Editing a nanobody against a dinitrogenase iron-molybdenum cofactor protein

The surface this nanobody covered ran from an exposed beta strand, through a proline-containing loop, to a pair of helices, mixing acidic side chains with hydrophobic ones. It belonged to a dinitrogenase iron-molybdenum cofactor protein from Bacillota, and the sequence used may be just one domain. Every structure and binding outcome here was computed from models of the complex, and none was measured.

The target: MMKIAVAAEGDKVSLHFGKCPEFRVFHVEGGKVQALETLRNPGDEPGAIPDFLAEHGVSVVIAGGMGPRAEKLLKDSGIQVVTGVLGPVEDIVKSYLEGSL

The starting nanobody: QVQLVESGGGLVQAGDSLRLACAASGITFSSTSMGWFRQAPGKEREYIARIGYIGLRTYYADSVKGRYTISRDNAKNTAYLQMNSLKPEDTANYYCAARVPVRDGNVTYLEQYWGQGTQVTVSS

Predicted starting complex, target first:
């Protein structure tokens, strides 16, 4: 079971990892989405979001943009970081799982 | 029920050190992020420090960086704040905080719980 968290604003990937309202979390097994859940942004205290995602067992984070400190904290926790993507959350996750991001 | 009890406050002189403790109950302490805030009279509550539990990462507000150290002892369910080189502007009521995951259906968020505070007064 792998967990992919997408920084989301509505149905679209957010440009703002630190300010997005929520993270849409896709539970993936065998290349297929098995479940969905939502993590509300825990706020802007230093390290709060990376720590929260790591606690939740997230393996991959996808966002439109991310600051270097957040990226480092995520990578230090063993989380794969994918940035520079935009569009509907479901389309981006499908592309990631197909290897076309 | 979550309960956070601060201790260790008091009256000290500028330049002194003081160690605050926060005893926690009603939570799974070893998987809870702990923090310290302070509030001087007539001012808004100010974030001071936070300690996570994964990798035990620590974070500090610029106003206390280098002078304060947050730590935790999971065997005692207690977080600590070591305060060195105290200044009169550090005078405040110091609050312990815990961030506890809450699940509501398919949504998870962090809920923050507060202690009642312990007063630190630094005289010049």
């Amino acid at each position: 079971m792998m967990k992919i968290a997408v920084a989301a604003e509505g149905d679209k990937v957010s440009l703002h990892f630190g300010k997005c309202p929520e993270f849409r979390v896709f539970h993936v097994e065998g290349g297929k989405v098995q479940a969905l859940e939502t993590l509300r942004n825990p706020g802007d205290e230093p390290g709060a979001i990376p720590d929260f995602l790591a606690e939740h067992g997230v393996s991959v984070v996808i966002a439109g943009g991310m600051g270097p400190r957040a990226e480092k904290l995520l990578k230090d926790s063993g989380i794969q970081v994918v940035t520079g993507v935009l569009g509907p959350v479901e389309d981006i996750v499908k592309s990631y799982l197909e290897g076309s991001l | 029920q979550v309960q956070l009890v601060e201790s260790g406050g008091g009256l000290v002189q500028a330049g002194d050190s003081l160690r605050l403790a926060c005893a926690a109950s009603g939570i799974t302490f070893s998987s809870t992020s702990m923090g310290w805030f302070r509030q001087a009279p007539g001012k808004e509550r100010e974030y001071i420090a936070r300690i996570g539990y994964i990798g035990l990462r620590t974070y500090y507000a610029d106003s206390v960086k280098g002078r304060y150290t947050i730590s935790r002892d999971n065997a005692k369910n207690t977080a600590y704040l070591q305060m060195n080189s105290l200044k009169p502007e550090d005078t405040a009521n110091y609050y312990c905080a815990a961030r506890v995951p809450v699940r509501d259906g398919n949504v998870t968020y962090l809920e923050q719980y507060w202690g009642q505070g312990t007063q630190v007064t630094v005289s010049s």

Residues are numbered sequentially along each chain, without an antibody numbering scheme. At the outset, the binder's CDR3 paired its backbone with the target strand at T38 and R40 and reached P42, E45 and F52. CDR2 faced the target's E45 to G47 loop and the helix residues D51, E55, L73 and S77. Each mutant was compared with the parent sequence, meaning the best design up to that point.

With V107T, the predicted affinity stayed about where it was. The binder's V107, in CDR3, had rested against target R40, while the threonine rested against target T38. The two side chains are similar in shape, and trading one strand contact for another apparently mattered little. The parent sequence was kept.

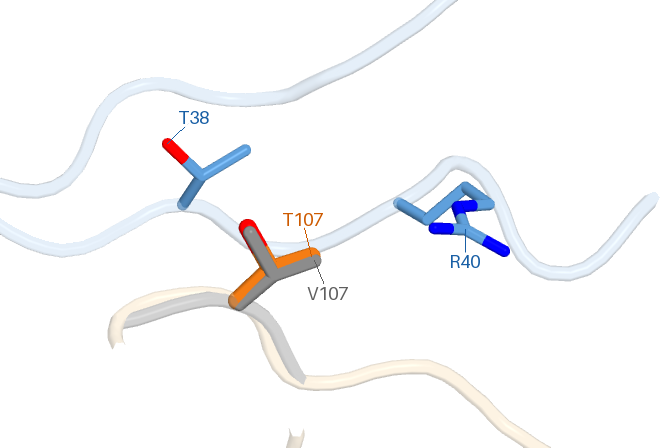
V107T beside target T38 and R40, with the old side chain in gray, the new one in orange and target residues in blue. Each close-up shows one of several predicted models, with close polar atoms joined by dashes; only those that persist from model to model count as bonds in the text.

The L110P mutant showed reduced binding in the prediction and was dropped. The CDR3 leucine had packed against target P42 and F52. Proline kept P42 and touched R40, but lost F52, and the salt bridge from binder R50 to target E45 also disappeared. Proline's short ring was probably a poor substitute on this hydrophobic patch.

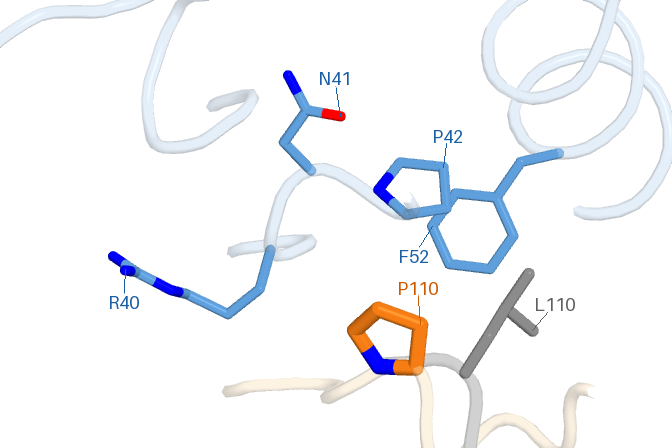
L110P with target R40, N41, P42 and F52.

G52S/T108I strengthened predicted binding and became the parent sequence. In CDR2, the glycine had made no steady contact, and the serine only grazed target D51 and E55. In CDR3, I108 kept the threonine's backbone hydrogen bonds to target T38 and R40 and its packing against L39 and F52. Isoleucine plausibly suits those greasy neighbors better, but neither edit was tried alone, so the credit is shared.

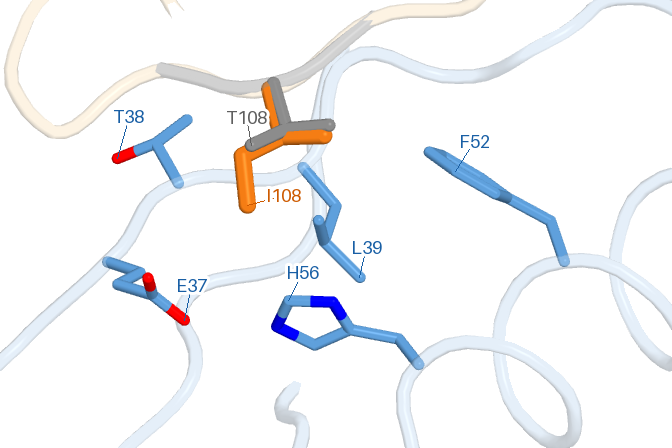
T108I among target E37, T38, L39, F52 and H56.

In the modeled complex, N106Q/L110D was a strongly affinity-reducing change, and it was discarded. The binder's N106 had formed a backbone hydrogen bond with target T38, and its L110 had covered target P42 and F52. The mutant could not be placed reliably on the target, so its contacts are unknown. A charge on a hydrophobic patch is a reasonable suspect, though the glutamine may have contributed.

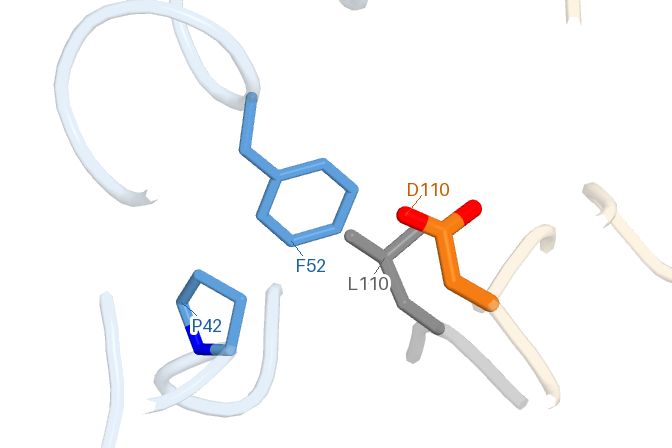
L110D, laid onto the parent's pose, near target P42 and F52.

G55L, when placed in the parent sequence, left predicted binding roughly where it was and was not adopted. The CDR2 glycine had no lasting contact. Leucine reached target S77, and the backbones of binder Y53 and I54 gained hydrogen bonds to target E55. The contacts do not explain why these additions brought no clear benefit.

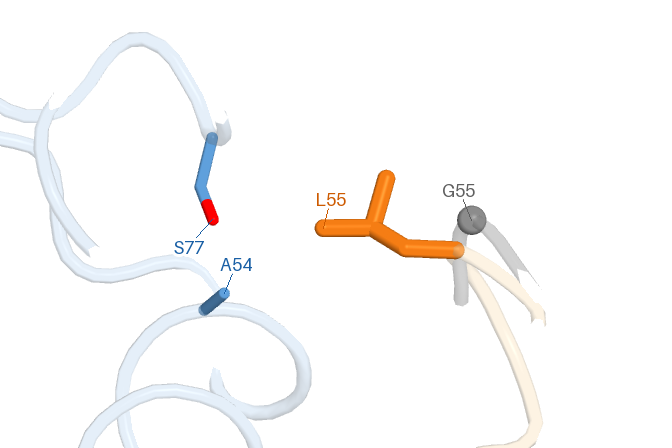
G55L near target A54 and S77.

Provided Y53G/R99D/Q112K was present, the binder's hold was predicted to tighten, and this mutant became the parent sequence. Binder Y53 had leaned on target E55, and with glycine there, the backbones of binder residues 53 and 54 hydrogen-bonded to that glutamate.

In CDR3, R99 had formed a salt bridge with target E45 and contacted P42, including its backbone. D99 gave these up and put a negative charge near E45, while binder R50 went from a salt bridge with E45 to simple packing. However, K112 bridged to E45, which the glutamine had only brushed. The lysine may have compensated, and the aspartate may have been a cost the other edits outweighed, but the three were not separated.

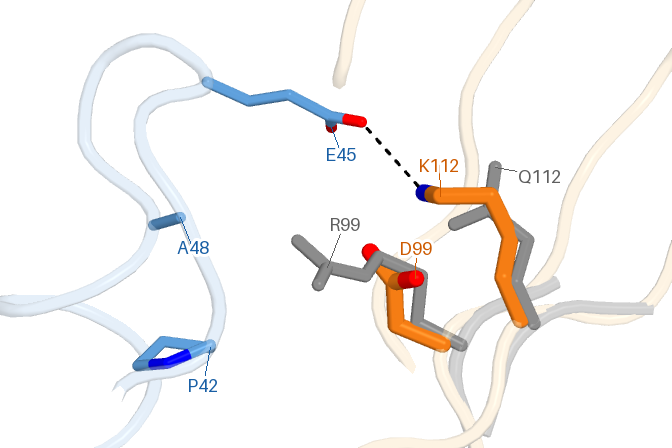
R99D and Q112K with target P42, E45 and A48.

With L110V, the computed affinity was essentially unchanged, and the parent sequence stayed. Valine packed against target P42 and F52 just as leucine had, suggesting that a smaller hydrophobic side chain serves if it still touches both.

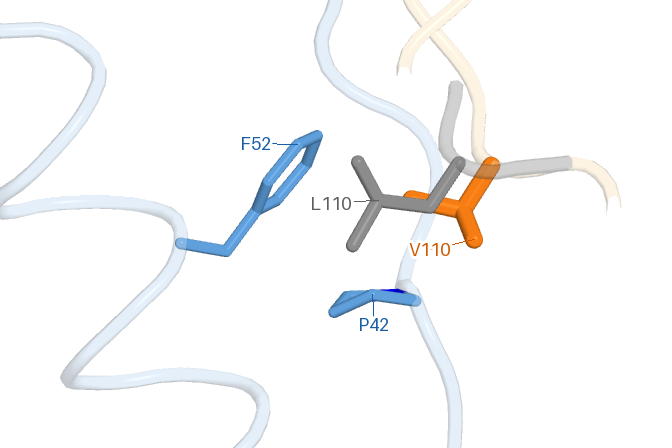
L110V with target P42 and F52.

The G55L mutant, made this time from the updated parent sequence, showed improved predicted binding and was carried forward. Where glycine had made no steady contact, leucine packed against target E55 and hydrogen-bonded to it through its backbone. Binder S52 also gained a hydrogen bond to E55, while binder G53 lost its own. The same edit had earlier touched target S77 to little effect, so its value depended on the background. Perhaps the nearby Y53G let CDR2 settle differently.

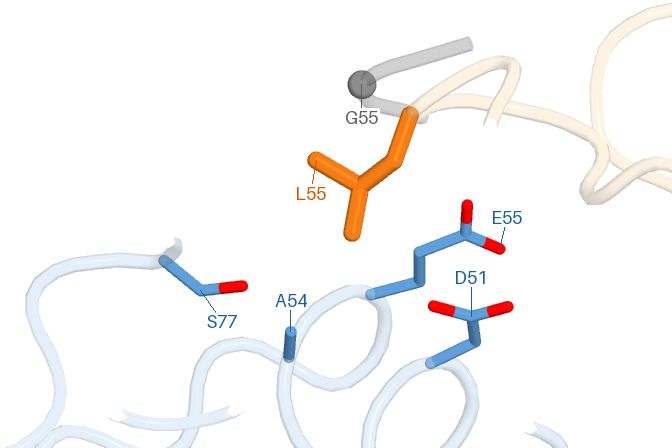
G55L with target D51, A54, E55 and S77.

L55V/R57P/D99P greatly weakened predicted binding and was rejected. The binder adopted a different pose, in which none of the three new residues made steady contact. Gone were binder L55's hold on target E55 and everything binder R57 had supplied: a salt bridge to target D51, hydrogen bonds to S77 and the L73 backbone, and packing on L73. Losing that arginine is a likely cause, though two new prolines could also have distorted the loops. Removing the binder's negative charge near target E45 did not rescue the combination.

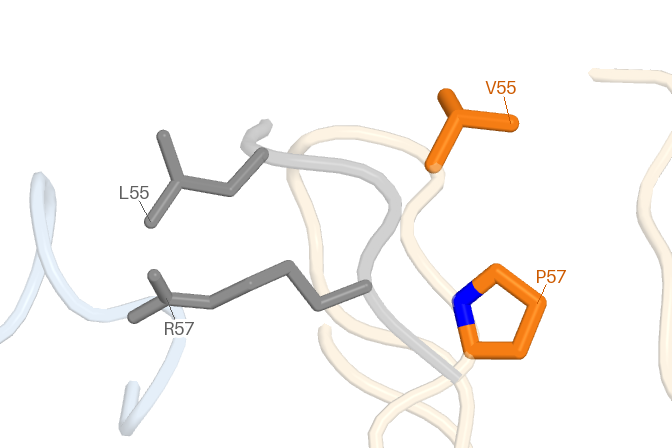
R57P and L55V, with the parent laid onto the mutant's pose and no target residue close enough to draw.

In the modeled complex, R103N/Y109R was an approximately affinity-neutral change and was not kept. In CDR3, N103 lost the arginine's salt bridge to target E37, while R109 lay against target R40 as the tyrosine had. Binder I108 also lost touch with target F52, and binder V107 picked up T38. The E37 bridge seemed dispensable, unless other changes masked its loss.

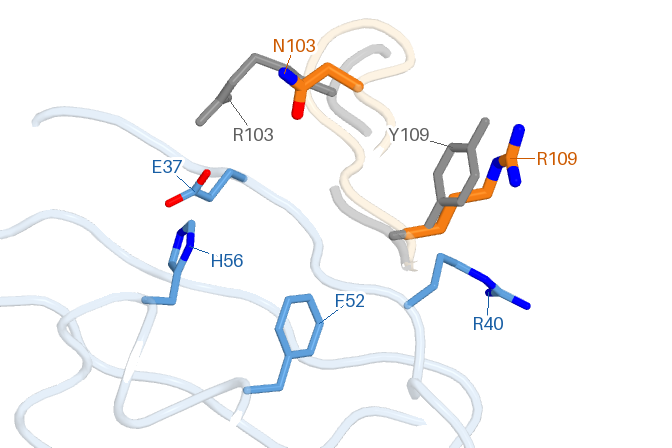
Y109R and R103N with target E37, R40, F52 and H56.

Y59K/Y109D/L110V, when placed in the parent sequence, shifted predicted binding unfavorably and was set aside. The binder's Y59, in CDR2, had packed on target P46, G47, D51 and L73 and hydrogen-bonded to D51. Lysine formed a salt bridge with D51 and kept the other three contacts, but binder R57 lost its bond to the L73 backbone. Binder D109 still touched target R40, and V110 still touched P42 and F52. Since L110V alone had been neutral in an earlier parent, suspicion falls on the other two edits. A flexible lysine may fill this space less well than a flat ring.

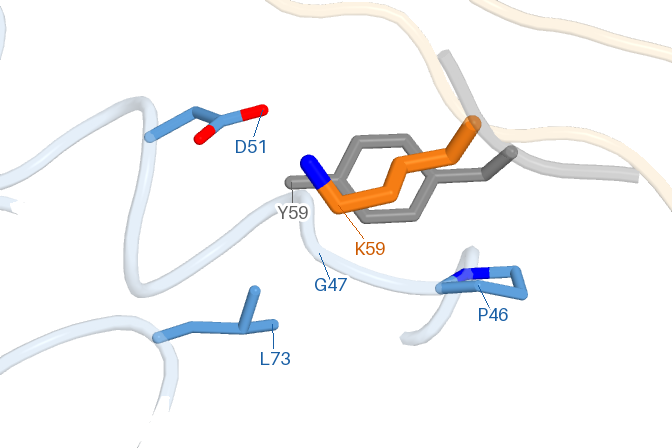
Y59K with target P46, G47, D51 and L73.

Provided Y109M/L110D was present, the binder's hold was expected to loosen, so the parent sequence remained. Methionine kept the tyrosine's contact with target R40. Aspartate touched target F52 but lost the leucine's contact with P42, and binder I108 came away from F52. Both mutants carrying L110D thus fared worse, consistent with a patch that disfavors charge, although that edit was never isolated.

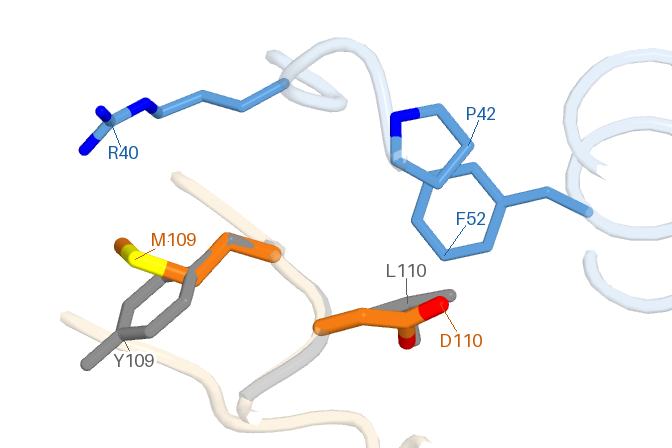
L110D and Y109M with target R40, P42 and F52.

With R57I/Y59F/Y109W, the predicted affinity fell sharply, and the mutant was dropped. Binder I57 replaced none of the arginine's contacts with target D51, L73 and S77. Binder F59, lacking tyrosine's hydroxyl, lost the hydrogen bond to D51 and touched only P46. Binder R50 also lost its bonds to the backbone of target P46 and G47, while W109 stayed against target R40. The damage probably lay in CDR2's polar network, which hydrophobic side chains cannot reproduce.

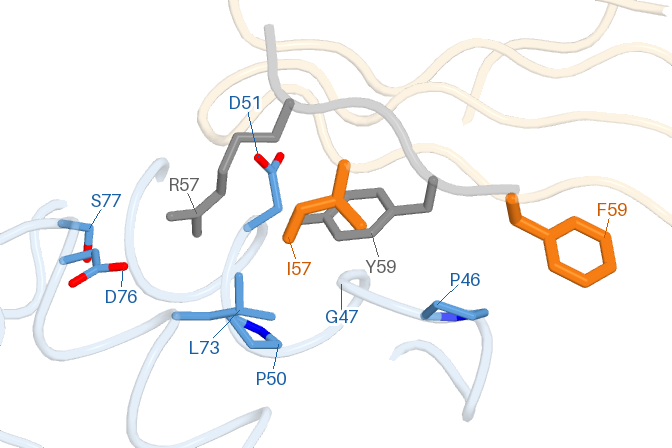
Y59F and R57I with target P46, G47, P50, D51, L73, D76 and S77.

The K112R mutant showed about the same computed binding and was not adopted. Arginine preserved the lysine's salt bridge to target E45, although binder R50 stopped packing on that residue. Either positive side chain appeared adequate.

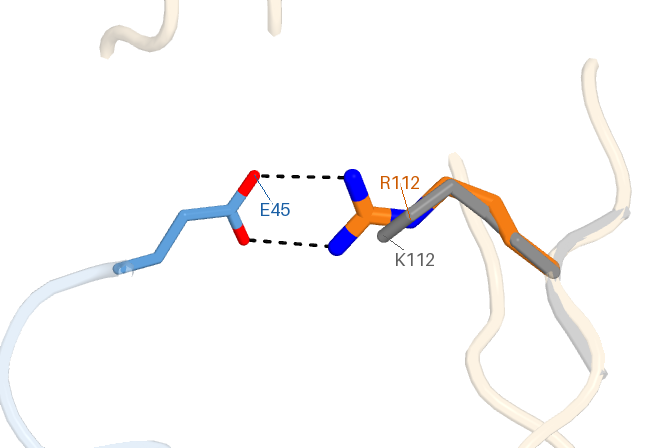
K112R beside target E45.

Y109Q left predicted binding largely unchanged, and the parent sequence stood. Glutamine lay against target R40, as had every residue tried at binder position 109, so this contact did not seem to need an aromatic ring.

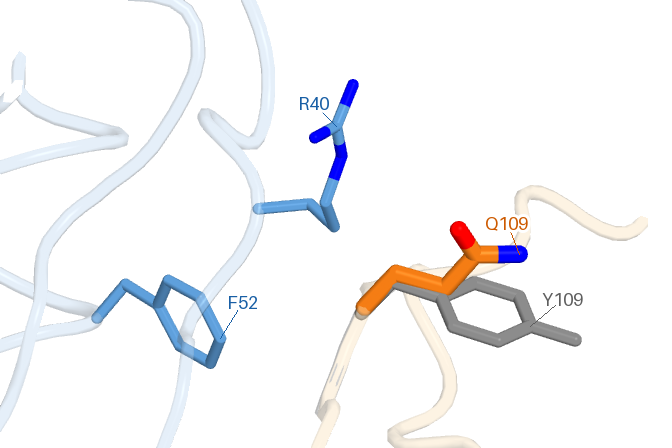
Y109Q with target R40 and F52.

In the modeled complex, R50S/S52G/Y59W was an affinity-reducing change and was not carried forward. Binder R50 had bridged to target D51, hydrogen-bonded to the backbone of P46 and G47, and packed on E45 and A48. The short serine did none of this. Binder G52 lost its hydrogen bond to target E55 and its packing on D51. W59 preserved most of the tyrosine's contacts, but binder R57 let go of target L73. The loss of R50 is a plausible cause, though it was not tested alone.

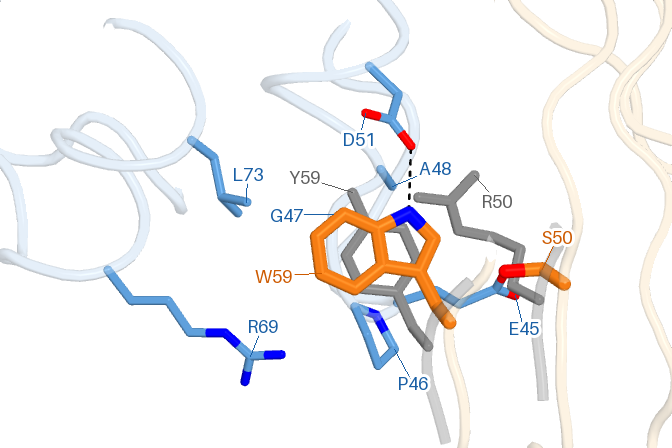
Y59W and R50S with target E45, P46, G47, A48, D51, R69 and L73.

The best design overall carried G52S/Y53G/G55L/R99D/T108I/Q112K. It was predicted to bind far better than the starting nanobody, with a confidently modeled interface.

Its sequence: QVQLVESGGGLVQAGDSLRLACAASGITFSSTSMGWFRQAPGKEREYIARISGILLRTYYADSVKGRYTISRDNAKNTAYLQMNSLKPEDTANYYCAADVPVRDGNVIYLEKYWGQGTQVTVSS

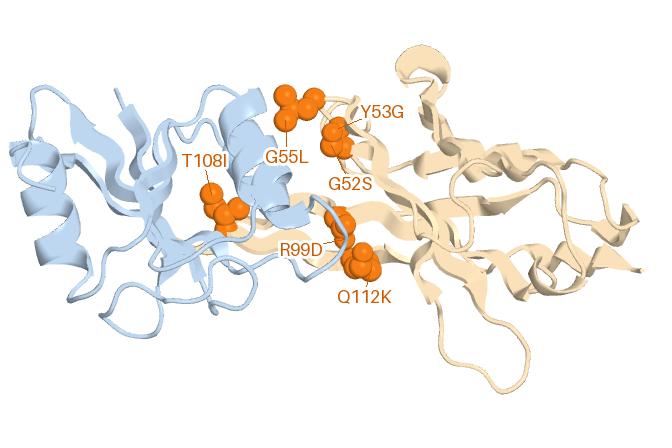
The whole final complex, with the target in pale blue, the binder in pale orange and the side chains that differ from the start as orange spheres.

For this target, the predictions favor a CDR2 that surrounds target D51 with binder R50, R57 and Y59, the arginines supplying both positive charge and hydrogen bonds to the target backbone. They favor serine, glycine and leucine at binder positions 52, 53 and 55, in a loop that wraps target E55. In CDR3, they favor backbone pairing from positions 106 and 108 to the target strand, isoleucine at 108 against target L39 and F52, leucine or valine at 110 across target P42 and F52, and lysine or arginine at 112 facing target E45. Binder positions 103, 107 and 109 looked more forgiving.

The predictions argue against proline or aspartate at binder position 110, and against removing either CDR2 arginine or the hydroxyl of binder Y59. Apart from the proline, those warnings come from combined edits, so they are firmer about the region than about any single residue.